Q: What surface does the binder cover? The target is a DUF6647 domain-containing protein from Paracoccaceae: MRSSAAALALSLCLAPPALAGSCAGMGDLLTFIEAEGGYSVPSDCPTVDRSDLLASVPALRSQVGAFIPATGHILLAHDLDTDSTLGRSYLLHELVHAAQYRSGAQLHVRCEGELEREAYRLQTSWLRQKGEFREAMLLDWAADALGRCPGDKMAMDY
The starting design is a 66-residue minibinder: EPSEKELVKVVKSEAERAKRLKEKQKIVASLSPEAREIYDRFMKMGFSLDSVLAILDSLEKKAKRR

Predicted structure:
């Protein structure tokens, strides 16, 4: 990987301005999702807004972030620090949902749980690359519990 | 304007929701020290009560399979 660093460094310096300019602050996450999840980097950046209303919607699985399929928008809690490794991983999680819905993956799953499992698995893979092994383990448990379909042997009654 | 029948359904739905919340709160109050540590970590990570309870149930079922 390092044997061609000079040539690769020049290529990286010439990265398309539209991708960098249109997706400022999330380009590394979109590249990761393409490399590890197989979802192409979008030509239009996903819209990310901050909202205090996430905590008031009790049906949400997470109160720090949500993807809204009807609009294609991502909502993040105002206090979610996307410069921290863990906080940035929650932005990654919602970007996976944006990629899933953009590609039509939701039409090919048995249930929404399979979309959640994939989003958590990509999130934990990214966290492990950043050295956050404990958080990755916790979120793998979330993938196992929340990434199931009705009729799987671990159905929940709550 | 909702009808009287629709309002009765809303009131019954709120009562059932409150009963389910009380049941969930009893589960939380009875958690073992180990389960409570996991519960606290996921709540701090911003997971909903329902999600954390589902995670705890999943871990319990895995432990019983061993």
């Amino acid at each position: 990987m390092r044997s061609s660093a000079a040539a690769l460094a020049l290529s990286l310096c010439l990265a398309p301005p539209a991708l960098a300019g249109s997706c400022a602050g999330m380009g590394d996450l979109l590249t990761f999702i393409e490399a590890e999840g197989g979802y192409s980097v979008p030509s239009d950046c996903p819209t990310v807004d901050r909202s205090d209303l996430l905590a008031s919607v009790p049906a949400l699985r997470s109160q720090v972030g949500a993807f809204i399929p009807a609009t294609g928008h991502i909502l993040l809690a105002h206090d979610l620090d996307t410069d921290s490794t863990l906080g940035r991983s929650y932005l990654l999680h919602e970007l996976v949902h944006a990629a899933q819905y953009r590609s039509g993956a939701q039409l090919h799953v048995r249930c929404e749980g399979e979309l959640e499992r994939e989003a958590y698995r990509l999130q934990t893979s990214w966290l492990r690359q950043k050295g956050e092994f404990r958080e990755a383990m916790l979120l793998d448990w979330a993938a196992d519990a929340l990434g199931r379909c009705p009729g799987d042997k671990m159905a929940m009654d709550y | 304007e909702p009808s009287e029948k629709e309002l009765v359904k809303v009131v019954k739905s709120e009562a059932e929701r409150a009963k389910r919340l009380k049941e969930k709160q009893k589960i939380v109050a009875s958690l073992s020290p180990e389960a409570r540590e996991i519960y606290d970590r996921f709540m701090k990570m911003g997971f909903s009560l329902d999600s954390v309870l589902a995670i705890l149930d999943s871990l319990e079922k895995k432990a019983k399979r061993r």

A: A largely hydrophobic helical face, including target L138, L139, W141, A142, A145 and L146, and the loop from L60 to Q63. The binder meets it with helix 2, helix 3 and their connecting loop. All structures and outcomes here come from computation, not from binding measurements.

Q: Each step mutates the incumbent, the best binder so far. What does I38K+M45E+F47I do?

A: It is predicted to bind much more weakly, with no reliable pose. Binder I38 lay against target W141, M45 against L138 and L139, and F47 among Y120, L139, A142 and L146. Adding charges and removing a ring probably spoils this hydrophobic fit.

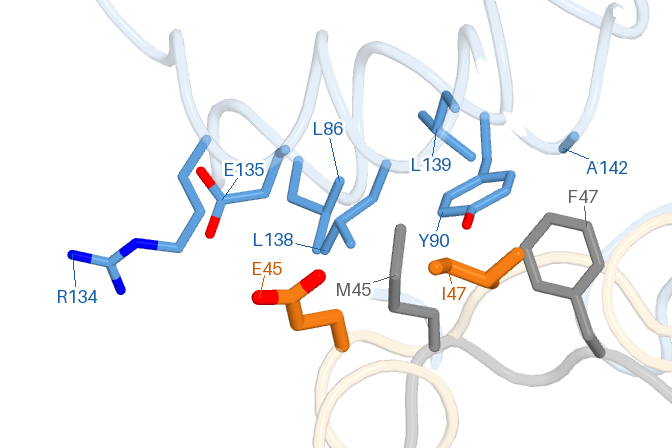
F47I and M45E overlaid on the earlier pose near target Y90, L138 and L139, with old side chains gray, new ones orange and target residues blue. Only one of the repeated predictions is pictured each time, with dashes for its possible hydrogen bonds; the text goes by what most predictions agree on, which may be fewer bonds.

Q: And I55D+R65Q, in helix 3?

A: Much weaker binding is predicted, and the placement is uncertain. Binder I55 covered target A142, A145 and L146, while R65 touched M154. Burying aspartate among nonpolar residues is the likelier problem.

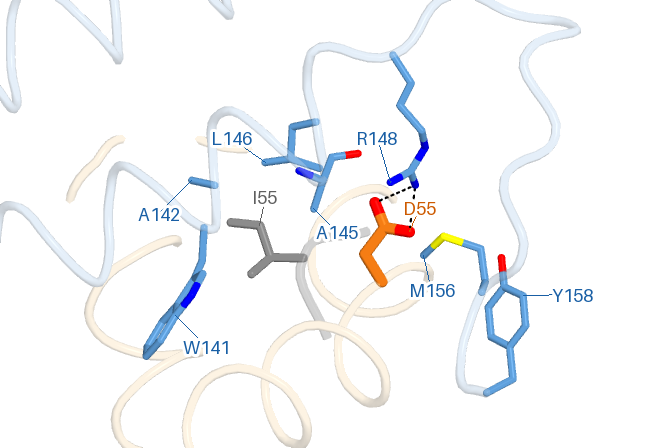
I55D beside target A142, A145 and L146.

Q: What about F47N+L59W+K61F?

A: This variant is predicted to bind far more weakly and finds no dependable pose. Polar asparagine replaces the binder's loop ring, tryptophan may crowd target W141 where L59 rested, and K61 only grazed target M154. Their effects cannot be separated.

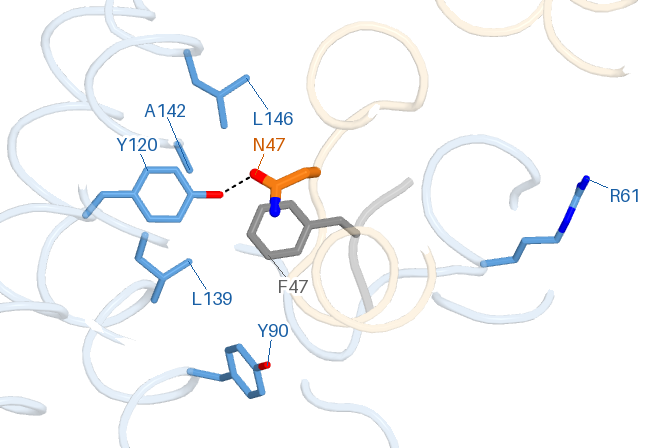
F47N near target Y120, L139, A142 and L146.

Q: How does I27F+S58E fare?

A: It is predicted to bind more weakly. Binder E58 keeps serine's contact with target A145, reaches D144 and forms a salt bridge with R148. However, binder I38 loses target W141 and I55 loses L146, which may outweigh that gain. Position 27 has no lasting target contact either way.

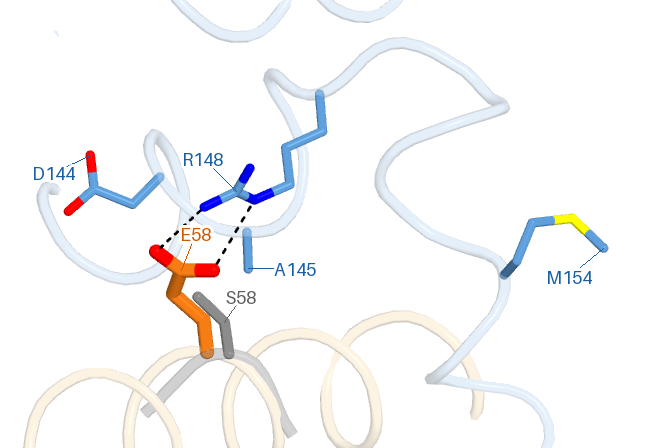
S58E beside target D144, A145 and R148.

Q: And A54I+S58D?

A: The pair is predicted to bind more tightly and becomes the incumbent. Binder A54 only brushed target A145 and L146, whereas the larger isoleucine settles against both. D58 keeps A145 and adds a salt bridge to R148. Either gain could be responsible.

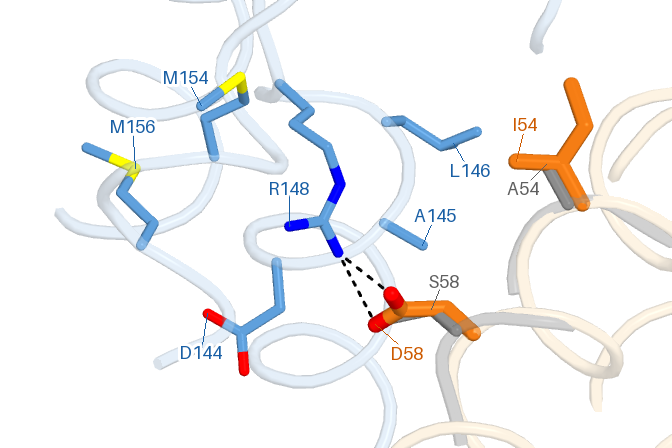
S58D and A54I near target A145, L146 and R148.

Q: What happens with F42I+G46H+D58E?

A: Predicted binding is far weaker, without a trustworthy pose. In the binder, F42 leaned on target L138 and W141, G46 made a backbone hydrogen bond with Q63, and D58 paired with R148. Glutamate preserves the charge, so the lost ring or altered loop seems more suspect.

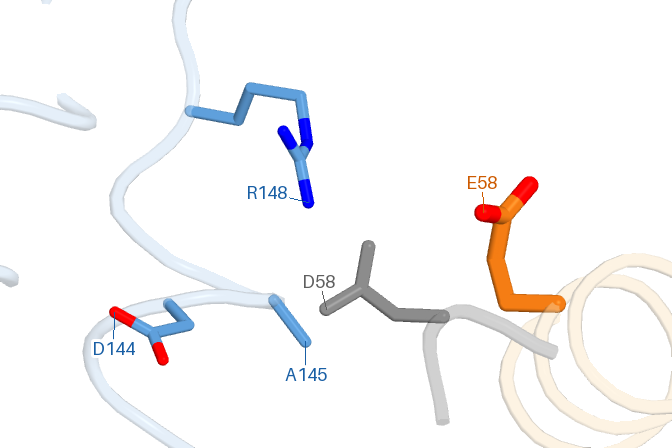
D58E overlaid on the earlier pose near target D144 and R148.

Q: And F42A+D58L?

A: It is predicted to bind much more weakly, with no clear docking. Alanine cannot cover target L138 and W141 as the binder's phenylalanine did, and leucine cannot form the salt bridge to R148. Both losses may matter.

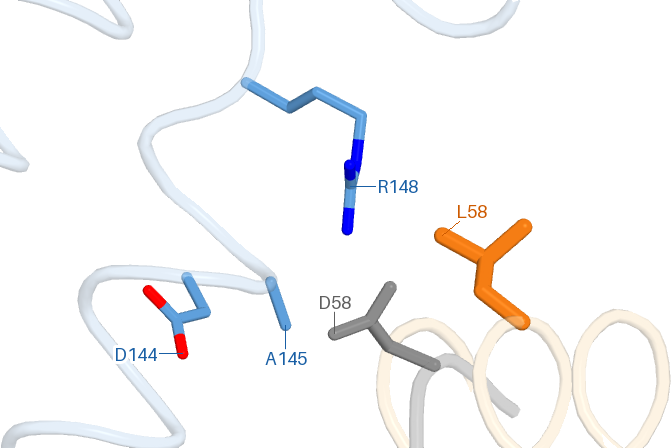
D58L overlaid on the earlier pose near target A145 and R148.

Q: What does F47L+R65Q give?

A: Predicted binding is about unchanged, so the incumbent stays. Binder L47 only skims the pocket that phenylalanine filled, while M45 gains contact with target E135. Q65 drops arginine's faint contact with target D157. Leucine appears tolerable here, at least in this pair.

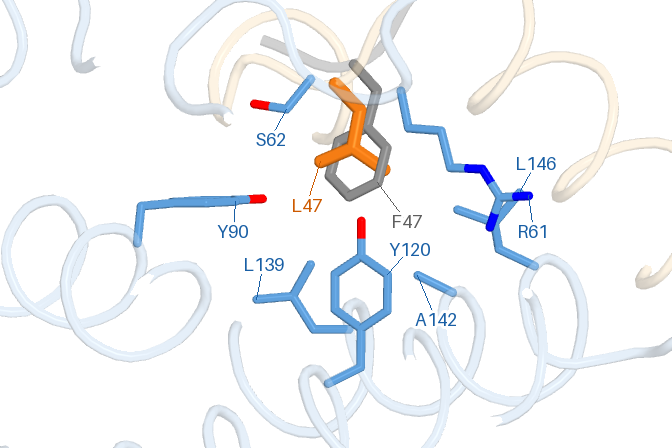
F47L near target Y120, L139, A142 and L146.

Q: How about F47Y+S51I?

A: The prediction is much weaker binding and no settled pose. Binder S51, in helix 3, touched target L146 and hydrogen-bonded to the R61 backbone, which an isoleucine side chain cannot do. Tyrosine also brings a hydroxyl into the largely nonpolar pocket around binder position 47.

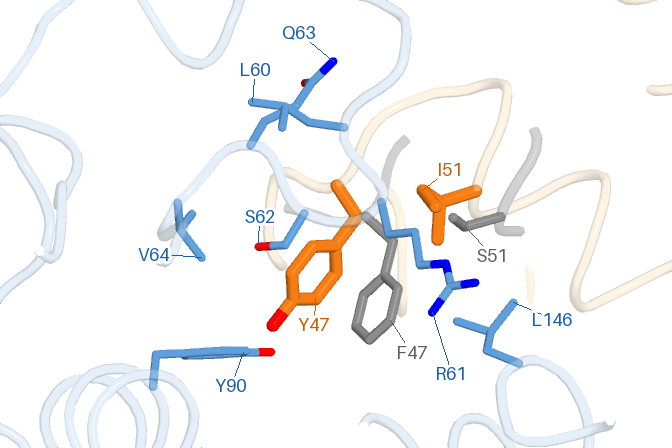
F47Y and S51I overlaid on the earlier pose near target R61, Y90 and L146.

Q: And R41A+R65Q?

A: This design is predicted to bind more tightly and takes over as incumbent. Binder R41, in helix 2, touched target L138 but sat near the positive R134. Alanine just grazes both, plausibly relieving repulsion. Q65 again loses the faint D157 contact, and neither mutation is tested alone.

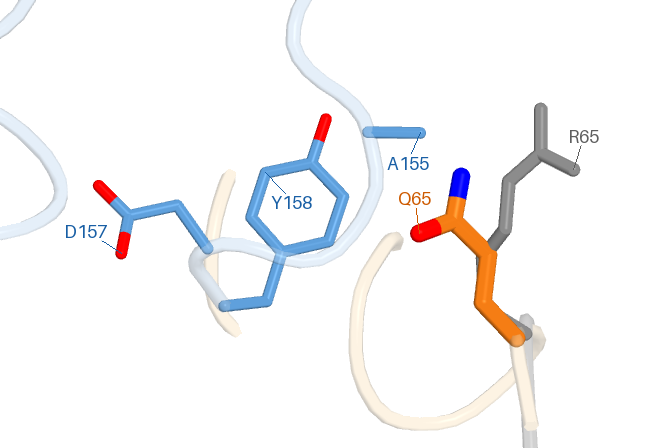
R65Q near target A155, D157 and Y158.

Q: What comes of G46Y+L59F?

A: Weaker binding is predicted. Binder Y46 keeps the backbone bond to target Q63 and adds contacts with V64, L80, L86 and Y90. Binder F47 gains a backbone bond to Q63, and F59 meets W141 as leucine did. Binder I54 loses target A145, but the contacts do not clearly explain the decline.

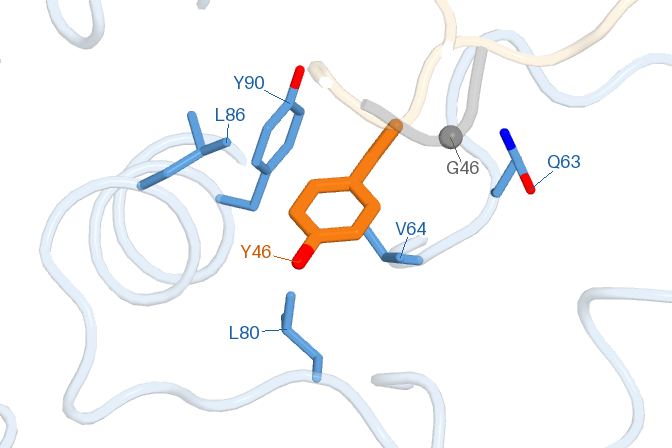
G46Y among target Q63, V64, L80, L86 and Y90.

Q: And I38W+S51E+K62L?

A: It is predicted to bind far more weakly, with no credible pose. Tryptophan may be too bulky where binder I38 met target W141, and glutamate cannot copy serine's bond to the R61 backbone. Replacing binder K62 removes a salt bridge to target D144, though also a positive charge near R148.

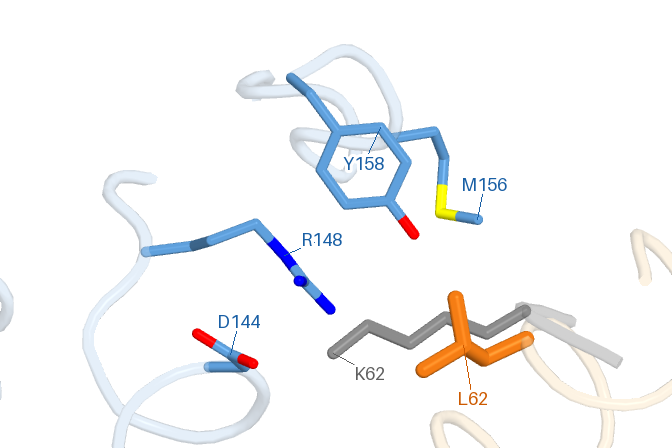
K62L near target D144 and R148.

Q: What about S51Q+I55Y+L59I?

A: Binding is predicted to be much weaker, and the pose is unresolved. Larger side chains may not fit where binder S51 met target R61 and I55 met A142, A145 and L146. Isoleucine also reshapes the binder's contact point for W141.

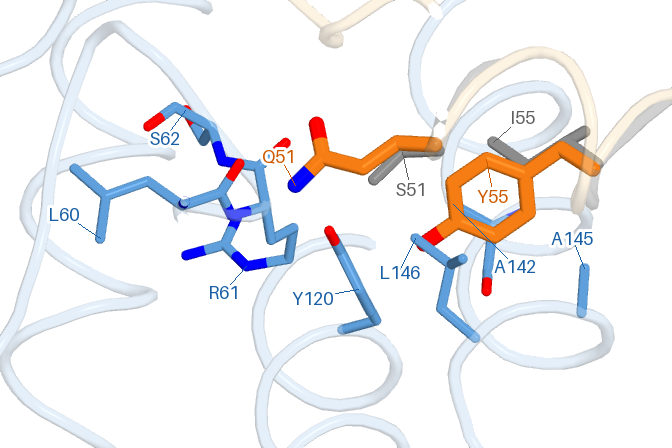
I55Y and S51Q overlaid on the earlier pose near target R61, A142 and L146.

Q: And F42I+F47K?

A: This pair is predicted to bind much more weakly and cannot be placed reliably. The binder loses its ring against target L138 and W141, and lysine would probably bury a charge near L139 and L146.

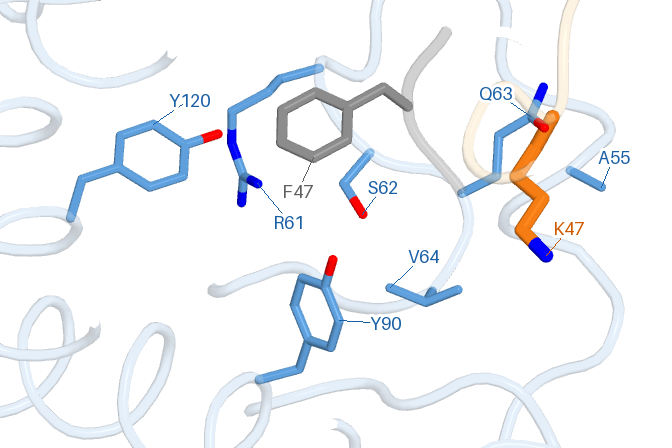
F47K overlaid on the earlier pose near target R61, Y90 and Y120.

Q: How does M45L+D58L do?

A: It is predicted to bind more weakly. Binder L45 retains target L138 and the backbone bond to Y90, but trades L139 for L86. L58 touches target D144 and A145 without the R148 salt bridge. Losing that bridge or methionine's reach could explain the result.

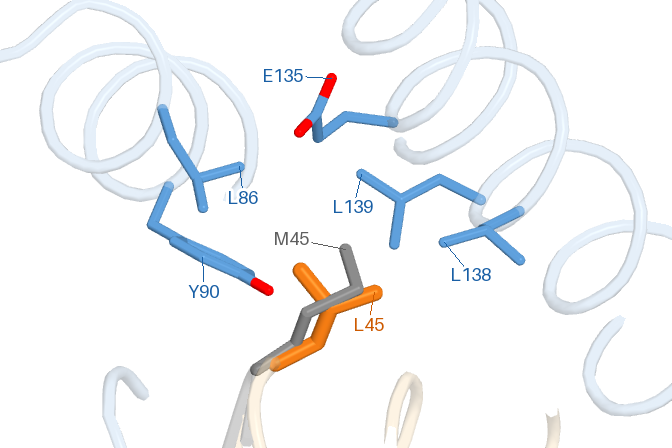
M45L near target L86, Y90, L138 and L139.

Q: And L7G+R17K+F42Y?

A: Tighter binding is predicted, making this the incumbent. Binder Y42 stays against target L138 and adds a hydrogen bond to its backbone, though phenylalanine's W141 contact goes. That bond is a plausible cause, but the helix 1 mutations, which make no lasting target contact, could act indirectly.

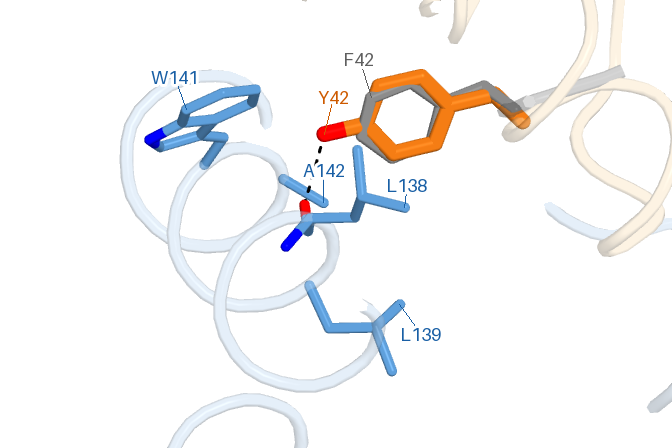
F42Y beside target L138, L139, W141 and A142.

Q: What does E37L+G46S+L59A do?

A: It is predicted to bind far more weakly, with no convincing pose. Binder E37 only brushed target R134. Serine may disturb the loop where G46 bonded to target Q63, and alanine probably falls short of W141, which L59 reached.

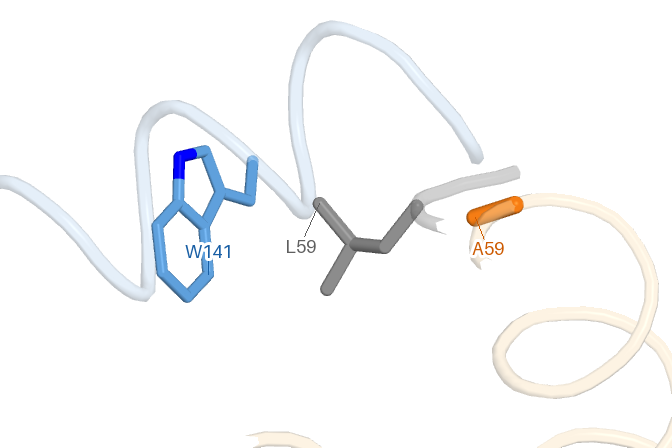
L59A overlaid on the earlier pose beside target W141.

Q: Which design is best overall?

A: The one carrying L7G+R17K+R41A+F42Y+A54I+S58D+R65Q. It has a confidently modelled interface and is predicted to bind much more tightly than the start. Its sequence is: EPSEKEGVKVVKSEAEKAKRLKEKQKIVASLSPEAREIYDAYMKMGFSLDSVLIILDDLEKKAKQR

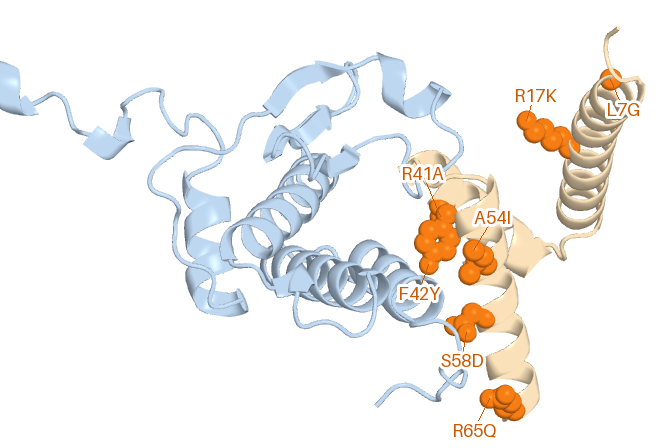
The final complex, target pale blue and binder pale orange, with side chains that differ from the start as orange spheres.

Q: What does this target want from a binder?

A: The predictions favor hydrophobic side chains along its helical face: binder I38 and L59 against W141, M45 against L138 and L139, F47 in the pocket beside Y120, and I54 and I55 over A145 and L146. They favor an aromatic ring at binder 42, with tyrosine able to bond to the L138 backbone.

Small binder residues G46, S48 and S51 hydrogen-bond to the target's loop backbone, while D58 and K62 pair with target R148 and D144. Because mutations came in groups, individual preferences remain inferences. The predictions argue against burying charge in the hydrophobic patch, enlarging binder 46 or 51, and placing a positive charge beside target R134.